The target is the ferric uptake regulation protein from Nitrospinota.

Target sequence: MLNEFDIFKDFLHQQKLRWTPQRKMILDVFLSFDGHVQIESLHEKMQAQDPSLGIATLYRTLKLLVDCGLVEAHSFQNGRKTYERTFHVRHHDHLICTRCETTIEFEHPLIEKYQLEICEQYGFSLKSHKMELLGICRNCRK

Starting binder sequence: MSAAERRRYEEQPILVIIDGQVYVLPRRRVERLLRITRRNMRNGWKTEIARMRVRGLEEALRRAQ

All structures and binding outcomes described here came from computational prediction, and none was measured.

The first candidate, Y23L/R29K, was predicted to bind worse than the starting binder, which remained the parent. In binder helix 2, R29 had formed salt bridges with target E72 and E84 and hydrogen bonds to the backbone of target R85 and T86. Lysine kept only the E84 bridge and packing against E72, probably because it lacks arginine's broad, hydrogen-bonding tip. In strand 2, L23 still lay against target F87, though the lost aromatic ring may also have mattered.

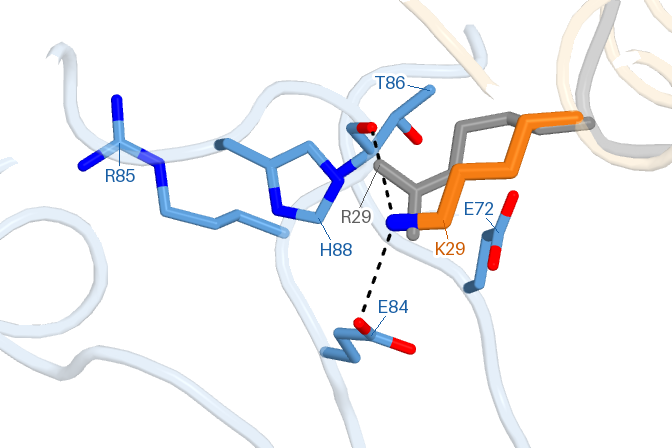
R29K near target E72, E84, R85, T86 and H88, with the old side chain overlaid in gray, the new one in orange and target residues in blue. Dashes in these pictures mark polar contacts in a single prediction; some don't hold up in repeat predictions, and the text doesn't count them.

M52P/R53K, both in binder helix 3, was expected to reduce affinity. K53 reproduced arginine's hydrogen bond to the target C68 backbone and its packing on target F87, while P52 gave up methionine's slight contact with target L2. The binder shifted, and its I49 also left L2. Proline may have distorted the helix.

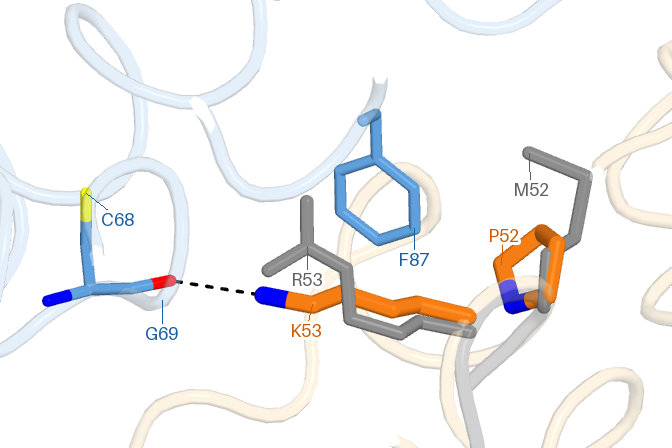
R53K and M52P, with target C68, G69 and F87.

With V22P/M52E, predicted binding was far worse. Binder V22, in strand 2, had rested against target P109 and E112, and the candidate could not be placed reliably on the target. Proline lacks a backbone NH and could have disrupted the strand, although this pair alone could not separate that from the new charge at position 52.

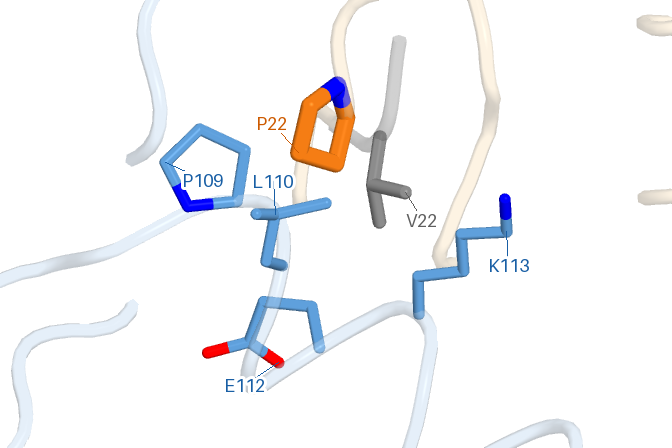
V22P laid onto the parent's pose, beside target P109, L110, E112 and K113.

I18L/D19G was expected to enhance affinity and became the parent. In binder strand 1, leucine kept isoleucine's contact with target F87. In the adjoining loop, G19 only grazed target M1 and L2, where aspartate had hydrogen-bonded to the L2 backbone. The contacts did not explain the gain; glycine may have eased the turn between the strands.

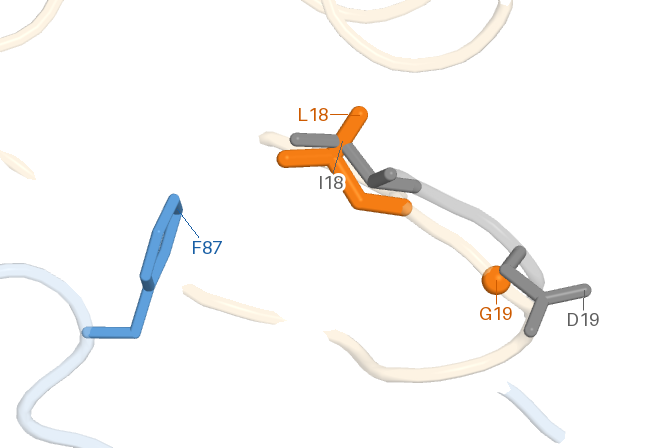
I18L and D19G, with target F87.

G20A/R53D was predicted to bind far worse, and no dependable binding mode emerged. Binder G20, in the same loop, had made no lasting contact, but R53 had donated a hydrogen bond to the target C68 backbone. Aspartate could not replace that donor and would have brought a negative charge near a largely hydrophobic patch. Either substitution could have contributed.

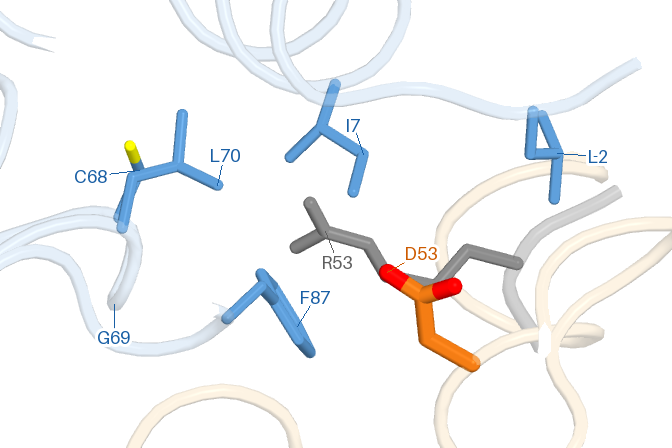
R53D among target L2, I7, C68, G69, L70 and F87.

A large drop in affinity was expected for Y23T/L25F, both in binder strand 2. Tyrosine had covered target F87 and V89, whereas threonine reached only F87. F25 added target T86 to leucine's contact with F87, but binder R29 lost its hold on T86 and binder L33 came off F87. The bulkier ring may have crowded these neighbors.

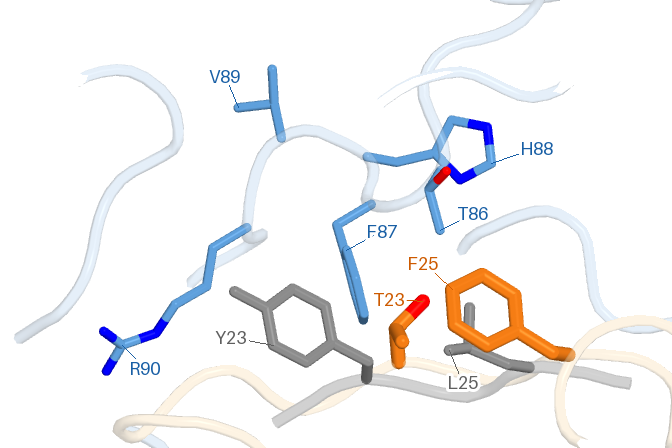
L25F and Y23T, with target T86, F87, H88, V89 and R90.

Y23F/I49A was also predicted to bind far worse. Binder F23 stayed on target F87 and exchanged target V89 for L2. In helix 3, I49 had nestled against target L2, I7 and D10, and alanine reached none of them. That lost packing was a plausible cause, though the missing tyrosine hydroxyl could not be excluded.

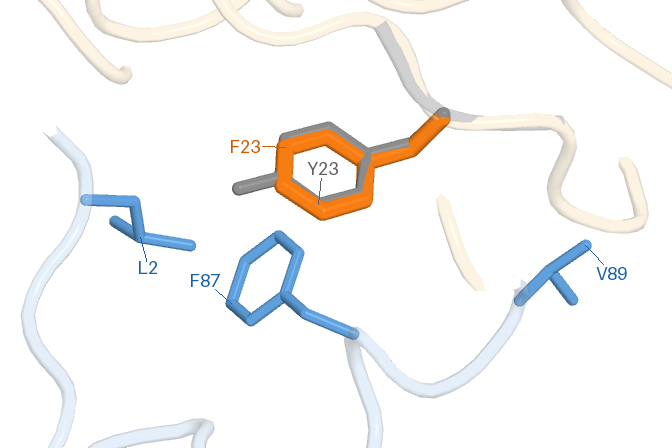
Y23F beside target L2, F87 and V89.

The candidate V22R/M52E was predicted to bind better and was carried forward. Binder V22 had touched target P109 and E112, and M52 target L2, yet neither replacement made a steady contact, leaving the gain unexplained. Arginine may have suited the acidic surface nearby. Because M52E was tolerated here, proline looked the likelier problem in V22P/M52E, although the parents differed.

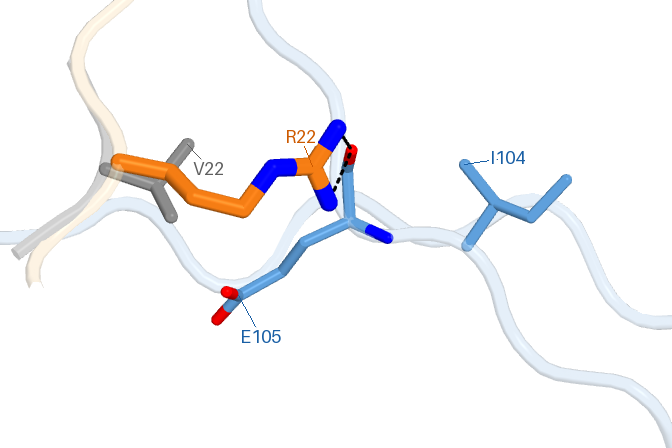
V22R near target I104 and E105.

E11N/T47S was expected to reduce affinity. In binder helix 1, E11 had no stable partner, and asparagine merely brushed target E120. In the loop before helix 3, S47 kept threonine's hydrogen bond to target D10 but lost the packing against it, consistent with removal of a methyl group. The binder also moved on the target.

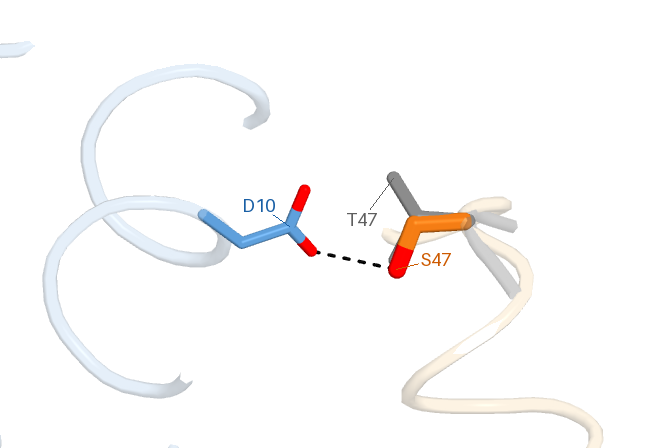
T47S beside target D10.

Predicted binding improved with R53L/E59R, both in helix 3, and this candidate became the parent. Binder L53 gave up the hydrogen bond to target C68 and lightly touched target L2, I7 and F87. Position 59 made no steady contact before or after. Elsewhere, binder L18, R32 and I36 gained packing on target L2, E72 and G69, respectively. Leucine may have let the binder settle against this hydrophobic patch, but the added positive charge at 59 could also have helped.

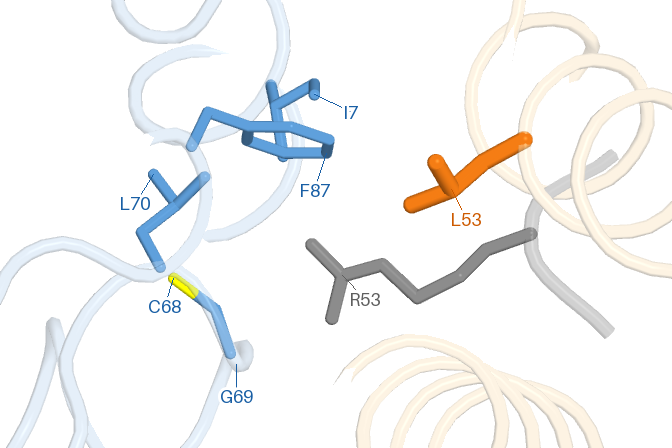
R53L among target I7, C68, G69, L70 and F87.

E11N/G20R left predicted affinity about the same, and the parent was kept. Neither binder position engaged the target before or after, and the salt bridge from binder R28 to target E72 disappeared without evident cost. This hinted that T47S and R53D, rather than changes at 11 and 20, had driven the earlier losses.

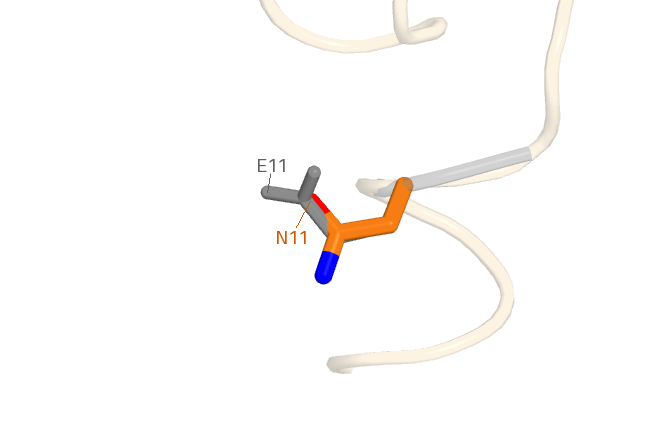
E11N, with no target residue close enough to draw.

P13I/L25E was predicted to bind far worse. In binder strand 1, isoleucine lost proline's faint contact with target T103 and E105. E25 stayed against target F87, as leucine had, and added hydrogen bonds to the backbone and side chain of target H88. These may not have repaid the cost of placing a charge against an aromatic ring, and replacing proline may have altered the strand.

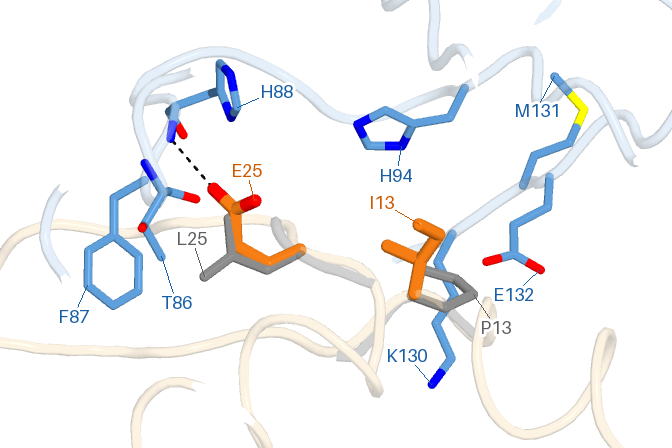
L25E and P13I, with target T86, F87, H88, H94, K130, M131 and E132.

L18E/E52D was expected to reduce affinity. Binder L18 had sat against target L2 and F87, whereas glutamate only skimmed target N3, I7 and F87. Binder E52 reached target L2 in this parent, and the shorter aspartate did not. Both changes thus removed packing from the hydrophobic patch, and binder R29 also lost a hydrogen bond to target H88.

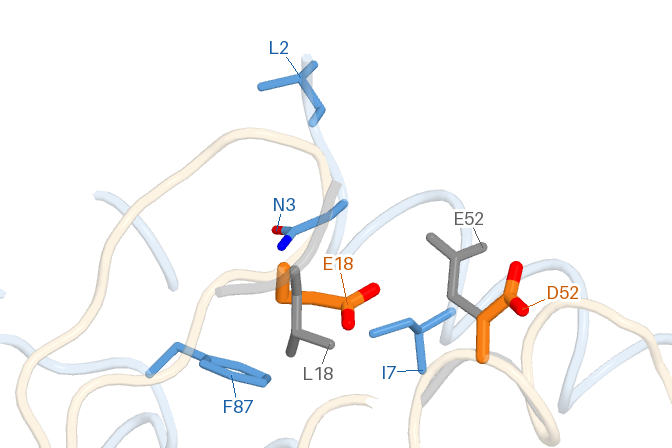
L18E and E52D, with target L2, N3, I7 and F87.

For E11N/L15I, no appreciable change in affinity was expected, and the parent stood. Binder position 11 again made no steady contact. In strand 1, isoleucine lost leucine's packing against target I96 and E101, and the bridge from binder R28 to target E72 again lapsed, suggesting that these contacts contributed little.

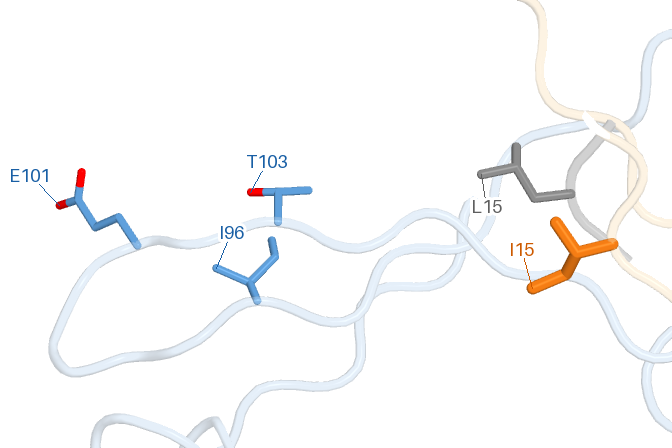
L15I near target I96, E101 and T103.

Y23F/L33D was predicted to bind far worse. Binder F23 extended tyrosine's contact with target F87 to H88 and V89. In helix 2, L33 had lain across target G69 and F87, while aspartate touched only target T86. Exchanging a hydrophobic contact for a charge probably hurt, but Y23F appeared in both this and an earlier large loss and was never tested alone.

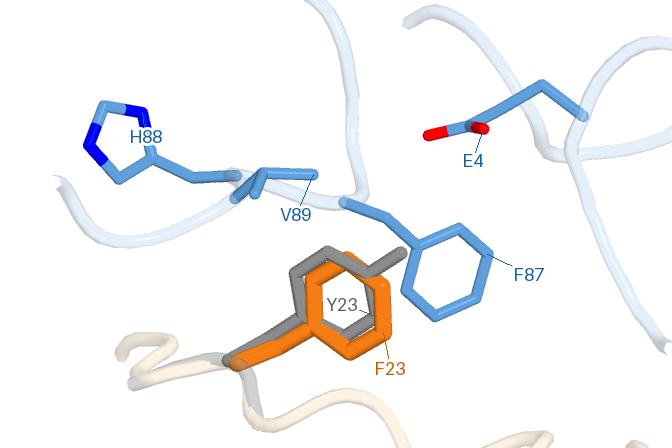
Y23F with target E4, F87, H88 and V89.

G20R/V54K was predicted to bind about as well as the parent and was not adopted. Neither the binder's loop position 20 nor helix 3 position 54 held a contact with the target in either form, which probably explained their tolerance of long, charged side chains.

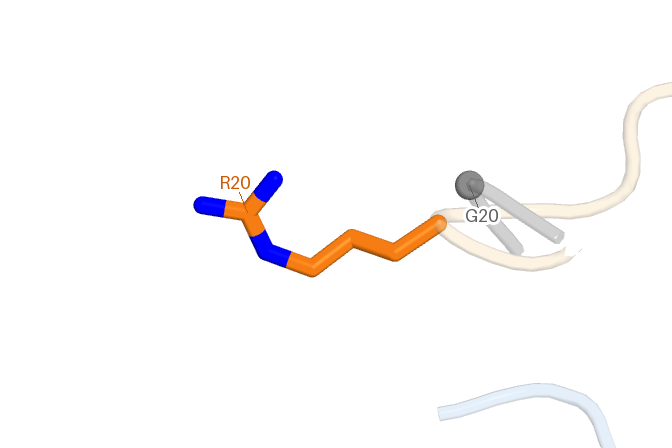
G20R, with no target residue near enough to show.

The best design overall carried I18L/D19G/V22R/M52E/R53L/E59R. It was predicted to bind far better than the starting binder, with a confidently modelled interface.

Final sequence: MSAAERRRYEEQPILVILGGQRYVLPRRRVERLLRITRRNMRNGWKTEIARELVRGLERALRRAQ

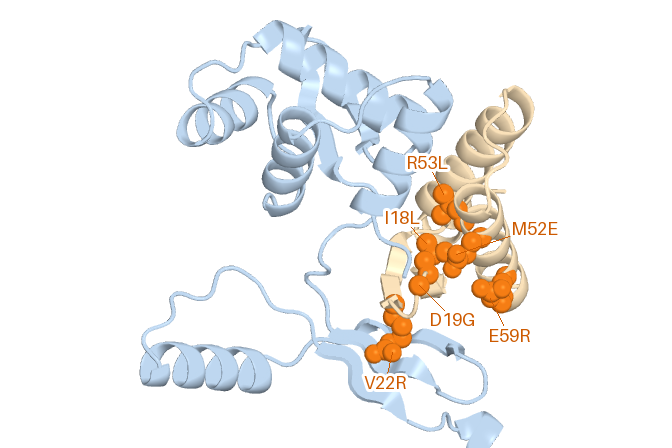
The final complex, with the target in pale blue, the binder in pale orange and side chains that differ from the start as orange spheres.

For this target, the predictions favored hydrophobic coverage of F87 and the neighboring L2 and I7. Binder L18, Y23, L25 and L33 surrounded target F87, while I49 and W45 lay along the target's first helix, with T47 and W45 hydrogen-bonding to target D10. At binder position 53, leucine accompanied a gain, whereas lysine and aspartate accompanied losses.

Around that core, the predictions favored arginines facing target glutamates. In the final model, binder R29 paired with target E72 and E84, R32 with E72, R63 with E101, and R22 with E132, a bridge not seen when V22R was introduced. Binder positions 11, 20 and 54 appeared tolerant of change.

The predictions argued against acidic residues at binder positions 18, 25, 33 and 53, proline at 22 or 52, smaller side chains at 29, 47 or 49, and replacing Y23. Since every candidate carried two substitutions, these single-position preferences remained inferences.